User: The target is the bacterial ubiquinone biosynthesis O-methyltransferase.

Target sequence: MLTVDFDRLGVKPGDKVIDIGAGAGRHSFELYRRGADVIAFDQNADELADVEKMFVAMAEVGEVPAGASARVEVGDALNLPYEDATFDVVLISEVLEHVPRDGRAIAELTRILKPGGVAAVTVPRWLPEKICWALSDAYHEVEGGHVRIYRADELAEKLTAAGLEVRGRDHAHALHSPYWWLKCAVGVENNDNPLAKAYHQVLVWDMMKAPWLTRTAEKVLNPVVGKSVVFYLEKPREPSVVKAPR

Starting minibinder: NPSEEEETLFRILYFIFKTLAREAKKSGNPKVVERVKEVFEEVLKELGLGHFLTKEIREELLQ

In silico complex, binder last:
Amino acid sequence: MLTVDFDRLGVKPGDKVIDIGAGAGRHSFELYRRGADVIAFDQNADELADVEKMFVAMAEVGEVPAGASARVEVGDALNLPYEDATFDVVLISEVLEHVPRDGRAIAELTRILKPGGVAAVTVPRWLPEKICWALSDAYHEVEGGHVRIYRADELAEKLTAAGLEVRGRDHAHALHSPYWWLKCAVGVENNDNPLAKAYHQVLVWDMMKAPWLTRTAEKVLNPVVGKSVVFYLEKPREPSVVKAPR
Amino acid sequence: NPSEEEETLFRILYFIFKTLAREAKKSGNPKVVERVKEVFEEVLKELGLGHFLTKEIREELLQ
């Protein structure tokens, strides 16, 4: 399931794109299908090895347009190994909540974005995530887990302070919120609850078939219980006067 | 008078939280049942729906 709407973001063939915190690569694969030049960036080398195999397979079966490219890079979002103004599109999805020095990560993603470029930032939404934290300590007290829950206005202020303009805001994954609330209520490691198992099958069906019923229900419910908040951002074009590099 | 949208949202949230309480109780997780009630009240307050929370509704939530 994609968290970001790449049509709304404005991804075009030939765009130079980075997926910061690519994980298993779901967003990177879609960017590649759209004809972008994709870097899947993550600290988890084992996951990126699988992502790289998928990029190769996609090219071999003709799933991607001619001229598209994709590669992986292992690294740290606090020190991105790219020059200023390198990318047309920057994506960072479900990463910043894990990063104690989020201001540094936001400064880095902003630095590498071209003037006039676009970005998408996604994090867990305050209210649905707060419910999980309140119902279950085990849900969030894990090594490498979430260090914060953002209020949407708090994150918007950090992004604008870094020089990005908020073009829009959306929510995603509303159908997943009740599932995780239920898992927290019965115990996150309890795999025997019949209702949680039945609901999980509905989520699998939604993921595999994208049925009209579940897709419509998610759109209606996203404004209230959407599990993720999505920021659509733009780095302002500079005036006709070019500033000195730093 | 609450709007039709507010009442619909309240009913959806009430159904969800009543279900969470029931399933926590059935799964031998009774400390979470009281947390569910507390969380529901906070959620309604955050959303401006606290006026729907009658004494009867609070009592039903733990059944």

Reply: Every structure and binding outcome here is predicted, not measured.

User: Does A24L+V39Y improve complementarity with the target?

Reply: No, predicted binding worsens sharply. In the starting design, our reference, binder A24 in the first helix rests against target A185, and V39 in the second against target I131. The variant has no reliable pose. Both replacements add bulk, so crowding is plausible, but either could be responsible.

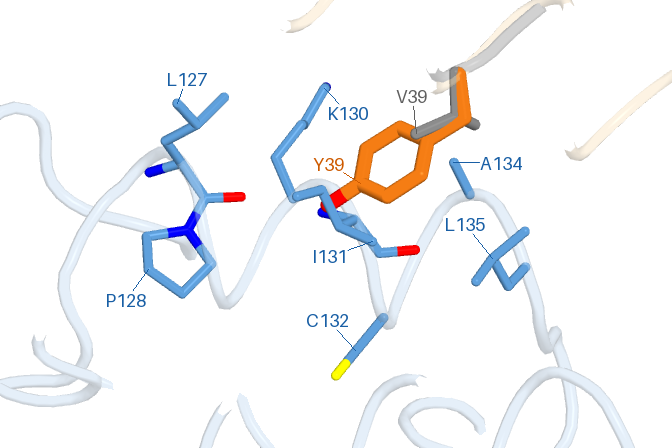
V39Y overlaid on the reference pose near target I131, A134 and L135, with the old side chain gray, the new one orange and target residues blue. Dashes in these pictures mark polar contacts in a single prediction; the description keeps to bonds found in a majority of the models.

User: How does L20I+V43D look for binding?

Reply: Poor; predicted binding deteriorates. In the first helix, I20 keeps leucine's contacts with target W181 and L182 but loses A185. In the second, D43 still meets target L127 and I131, placing a charge against hydrocarbon, which is probably costly. Binder I16 gains target P178 and binder F17 gains W181, without making up the difference.

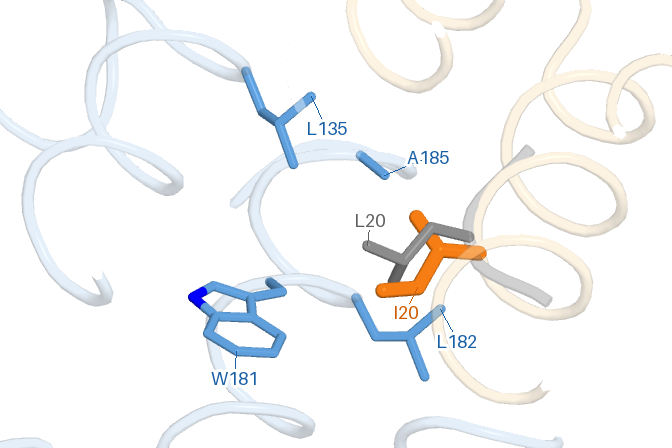
L20I beside target W181, L182 and A185.

User: Summarise the binding consequence of I16K+V43T.

Reply: Greatly reduced binding is predicted, with no dependable pose. In the reference, binder I16 lies against target W181, and V43 against target L127 and I131. Lysine brings a charge and threonine a hydroxyl to these nonpolar contacts, so either may be a mismatch.

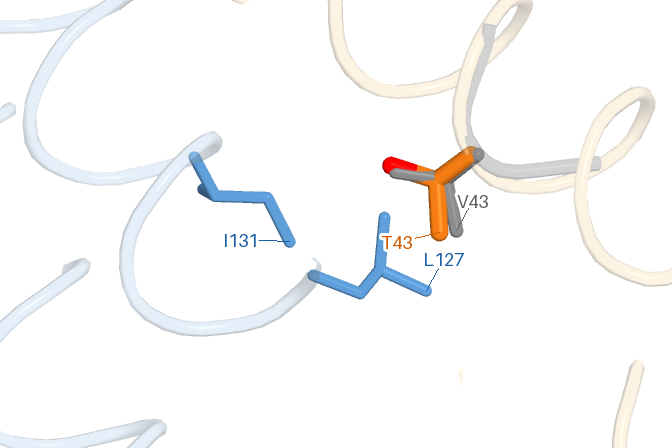
V43T overlaid on the reference pose by target L127 and I131.

User: Does L9F+E23R make the binder stickier?

Reply: No, it is predicted to be far less sticky, and the model cannot place it with confidence. Both positions are in the first helix: L9 touches target V224, while E23 lies along target L182 and L195 and hydrogen-bonds to N193. Phenylalanine adds bulk, and arginine replaces a hydrogen-bond acceptor with an oppositely charged donor. Their effects cannot be separated.

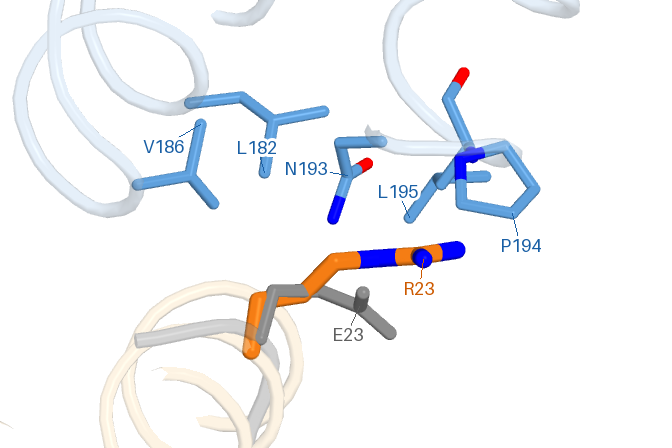
E23R overlaid on the reference pose near target L182, N193 and L195.

User: Does I16V+L47Y give a better fit?

Reply: No, predicted binding is about unchanged, so the reference stays. The smaller V16 still reaches target W181. In the second helix, Y47 keeps leucine's contact with target L127 and adds packing and a backbone hydrogen bond at V224. Binder S27 also gains a hydrogen bond to target N193, and binder R35 meets target L135 and forms a salt bridge with D137. Why these additions bring no net gain is unclear.

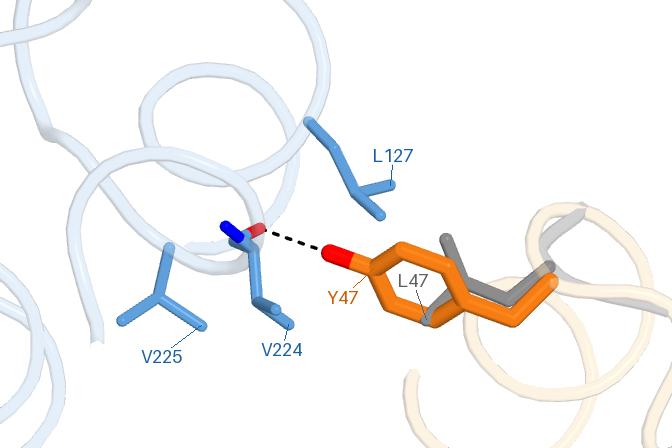
L47Y with target L127, V224 and V225.

User: What is the outlook for A24V+N29W?

Reply: Very poor; computed binding falls steeply, and no trustworthy pose emerges. Both original residues meet target A185: A24 by packing, and N29, in the loop between the binder's helices, by a backbone hydrogen bond. Larger side chains may not fit here. This is another setback involving a bulkier residue 24, though again with a companion replacement.

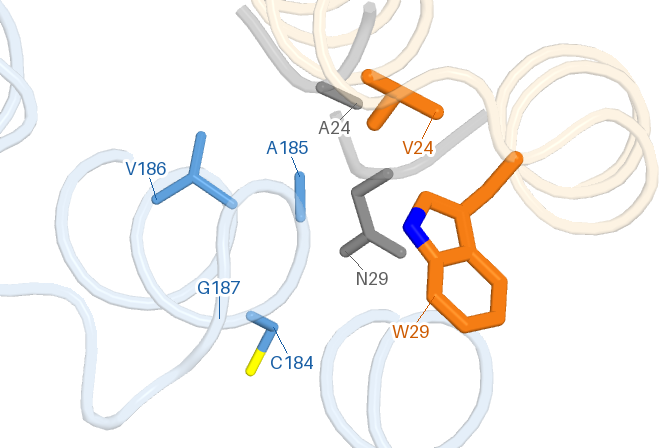
A24V+N29W near target C184, A185 and V186.

User: Sum up what E23D+S27V does to binding.

Reply: Predicted binding is much reduced, and the pose is uncertain. Aspartate keeps the charge of binder E23 but may be too short to reach target N193 and L195. S27, late in the first helix, touches target V186; valine there removes a hydroxyl and adds a branch that helices tend to disfavor.

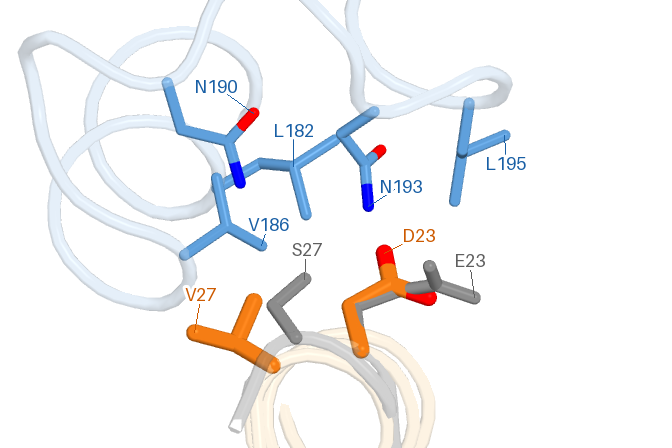
E23D+S27V overlaid on the reference pose near target V186, N193 and L195.

User: Is the binder stickier with I12Y+E23M?

Reply: No, much less sticky in the prediction, with no convincing placement. Binder I12, in the first helix, has no consistent target contact in the reference. Methionine at 23 could lie against target L182 and L195, but is a poor substitute for glutamate's hydrogen bond to N193. That loss may matter, as may the bulky tyrosine.

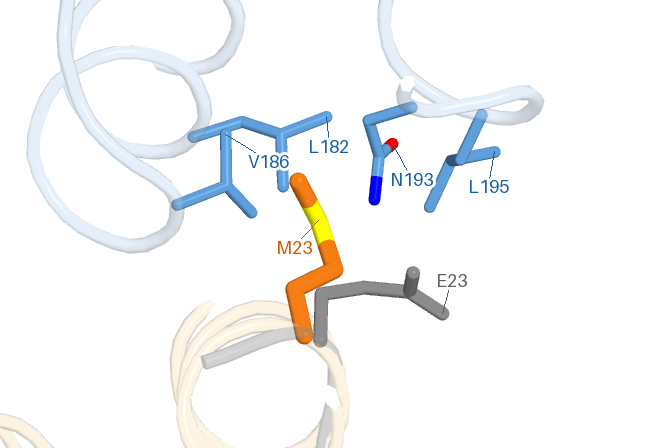
E23M overlaid on the reference pose among target L182, N193 and L195.

User: Does S27Q+V32M improve complementarity?

Reply: Yes, predicted binding improves, and this variant becomes the reference. Q27 keeps serine's contact with target V186 and adds hydrogen bonds to that residue's backbone and to N190. In the second helix, M32 retains valine's contact with target A185 and extends to L135, while binder A24 loses touch with A185. Longer reach plausibly helps at both sites, with an amide meeting polar groups and methionine meeting hydrocarbon, but neither is tested alone.

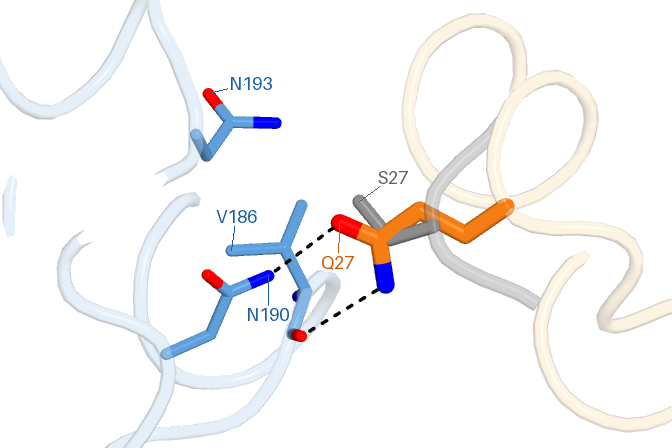
S27Q beside target V186, N190 and N193.

User: How does I12L+Q27R look?

Reply: Poor; modelled binding weakens. Binder residue 12 only grazes target L221, whether isoleucine or leucine. R27 still lies against target V186 but loses glutamine's hydrogen bonds to the V186 backbone and N190. That makes Q27R the likelier cause, and suggests that length alone is not enough there.

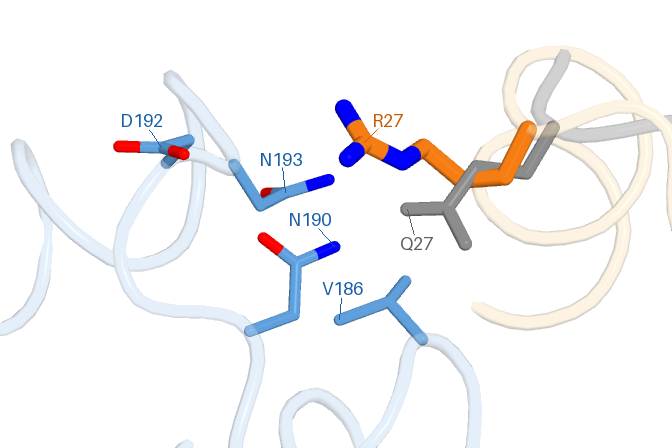
Q27R near target V186, N190 and N193.

User: Summarise the effect of E23L+E46L.

Reply: A large drop in predicted binding, without a reliable pose. Binder E23 hydrogen-bonds to target N193, and E46, in the second helix, forms a salt bridge with target R151. Leucine can do neither. These polar links may help hold the helices in position, which extra hydrophobic surface need not do.

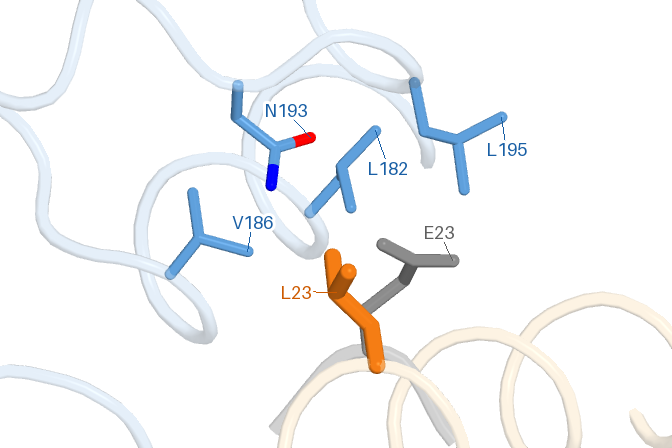
E23L near target L182, N193 and L195.

User: Does M32W+V39M make it stickier?

Reply: No, it is expected to be far less sticky, and its placement is unresolved. In the reference, binder M32 lies against target L135 and A185, and V39 against target I131, A134 and L135. Both replacements stay hydrophobic but are larger, so space may be the limit. V39Y also added bulk, though neither replacement at 39 is isolated.

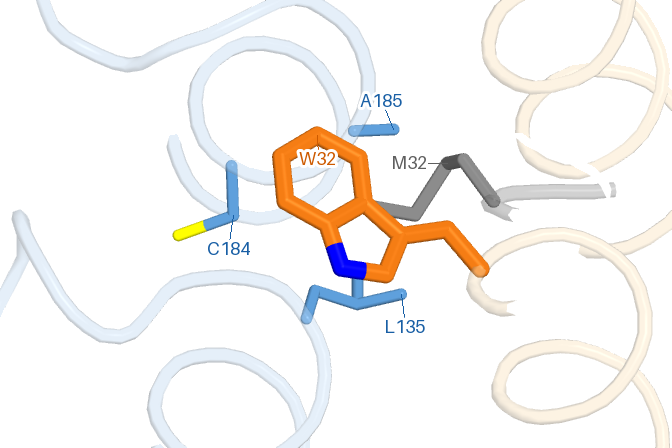
M32W beside target L135, C184 and A185.

User: Does L9Q+V43A improve the fit to the target?

Reply: No, predicted binding worsens greatly, leaving no credible pose. Binder L9 touches target V224, and glutamine makes that position polar. V43 spans target L127 and I131, which alanine may be too small to do. This round cannot tell which matters more.

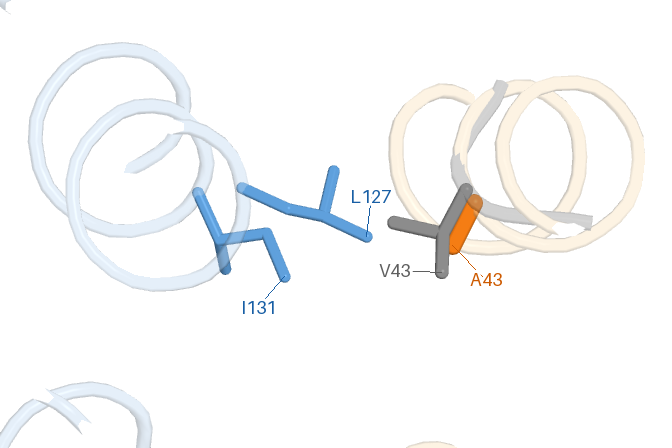
V43A overlaid on the reference pose by target L127 and I131.

User: How does L20Y+E46F look for binding?

Reply: Very poor; predicted binding deteriorates steeply, although a pose remains. Y20 keeps target W181 and L182, loses A185, and gains packing and a backbone hydrogen bond at P178. F46 trades the salt bridge with target R151 for contact with W126 and L127. Binder E23 also loses target L182. The new aromatic contacts apparently do not repay what is given up.

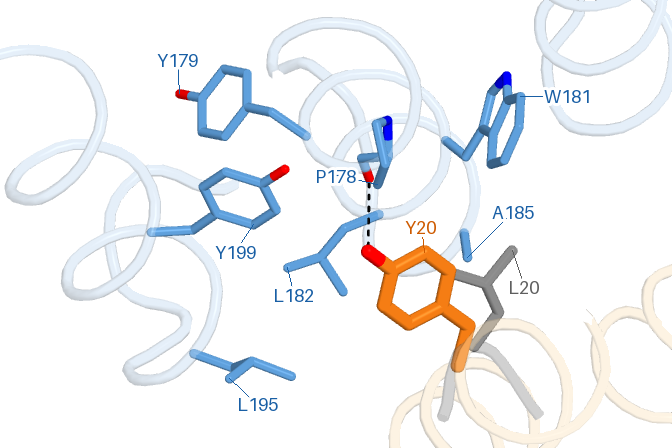
L20Y among target P178, W181, L182 and A185.

User: What is the binding consequence of L9Q+T19L?

Reply: Enhanced binding is predicted, making this the new reference. Q9 touches target V224, as leucine does. Further along the first helix, T19 only brushes target L195, and L19 has no lasting contact. Binder I12 gains target V224, and F17 gains W181. The direct contacts do not explain the improvement; leucine's greater helix propensity might contribute. Since Q9 is acceptable here, V43A becomes the likelier problem in L9Q+V43A.

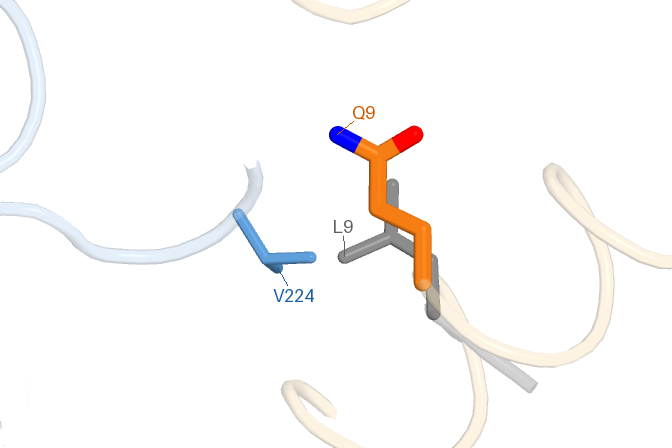
L9Q beside target V224.

User: Is L13I+V36A any stickier?

Reply: No, far less sticky by prediction, with no settled pose. In the first helix, L13 bridges target W181 and V224, and isoleucine branches closer to the backbone, which could spoil that fit. V36, in the second helix, only skims target L135, but shrinking it might loosen the binder's own packing.

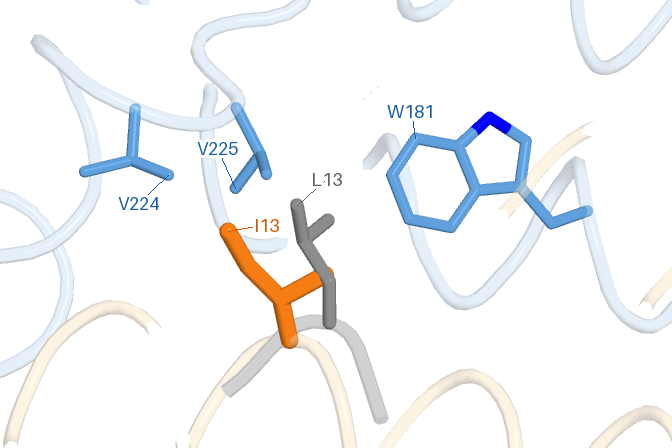
L13I near target W181, V224 and V225.

User: Does I12W+L20F improve complementarity?

Reply: No, computed binding is much worse, and the model finds no secure placement. In the current reference, binder I12 contacts target L221 and V224, and L20 contacts target W181 and L182. Large rigid rings may not suit these sites, consistent with the rounds containing I12Y and L20Y.

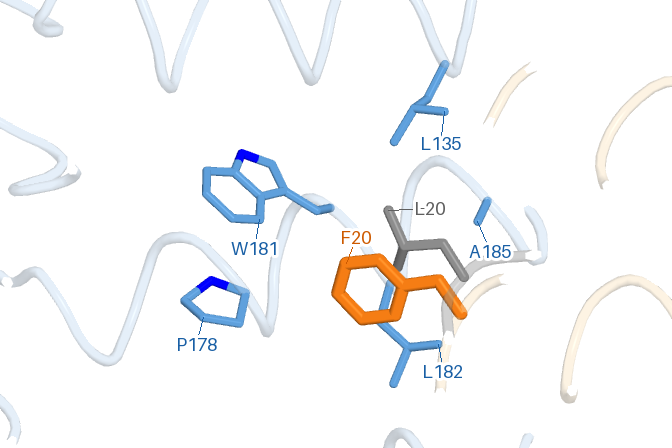
L20F among target P178, W181, L182 and A185.

User: How does V43A+L47Q look?

Reply: Very poor; predicted binding drops sharply and the binder shifts. A43 keeps target L127 but loses I131. Q47 gives up L127 for a hydrogen bond to the target V224 backbone. Binder L13 and F17 lose target W181, and I16 loses P178. New contacts form, from binder F17 to target L127, L20 to I131, and Q27 to the A185 backbone. Thinning the second helix's hydrophobic face probably lets the whole interface slide.

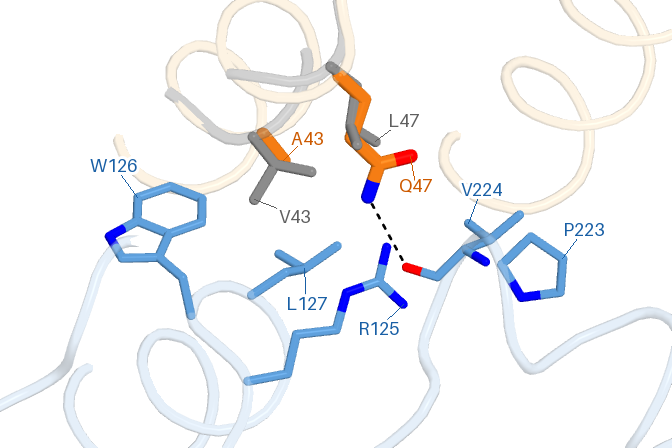
V43A+L47Q near target L127 and V224, with the old binder overlaid on the new pose.

User: Which design comes out best, and what does this target want?

Reply: The best carries L9Q+T19L+S27Q+V32M. It is predicted to bind better than the start, with a confidently modelled interface.

Final sequence: NPSEEEETQFRILYFIFKLLAREAKKQGNPKMVERVKEVFEEVLKELGLGHFLTKEIREELLQ

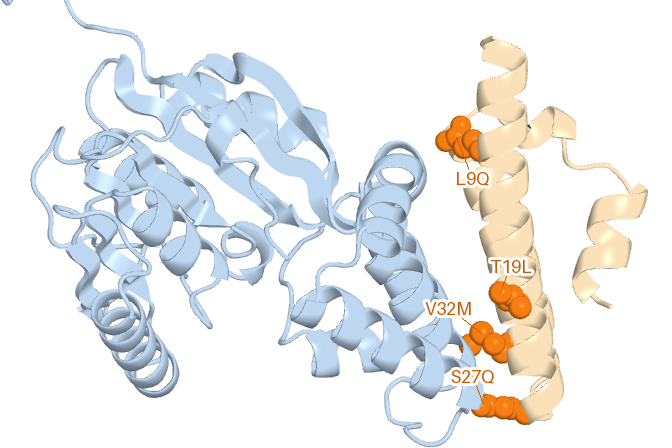
The whole final complex, with the target pale blue, the binder pale orange and side chains that differ from the start as orange spheres.

The predictions favor a hydrophobic face of closely fitted side chains. On the binder's first helix, L13, I16, F17 and L20 gather around target W181, and I12 meets target L221 and V224, where Q9 also sits comfortably. On the second, flexible M32 spans target L135 and A185, while V39, V43 and L47 cover target L135, I131 and L127 between them.

They also favor polar partners for the target's loops: binder E23 for target N193, Q27 for the V186 backbone, N190 and N193, and E46 for R151. Binder R35 adds a hydrogen bond to the target A134 backbone. L19 is retained without a steady target contact, and V16 with Y47 is tolerated as a pair in the starting design.

The predictions argue against aromatic rings at binder positions 12 and 20, tryptophan at 32, extra bulk at 24 and 39, a smaller or polar residue at 43, arginine at 27, and replacing either glutamate at 23 or 46. Because every replacement comes paired with another, these are patterns rather than isolated effects. Overall, they favor snug nonpolar packing with well-placed polar links over simply adding bulk.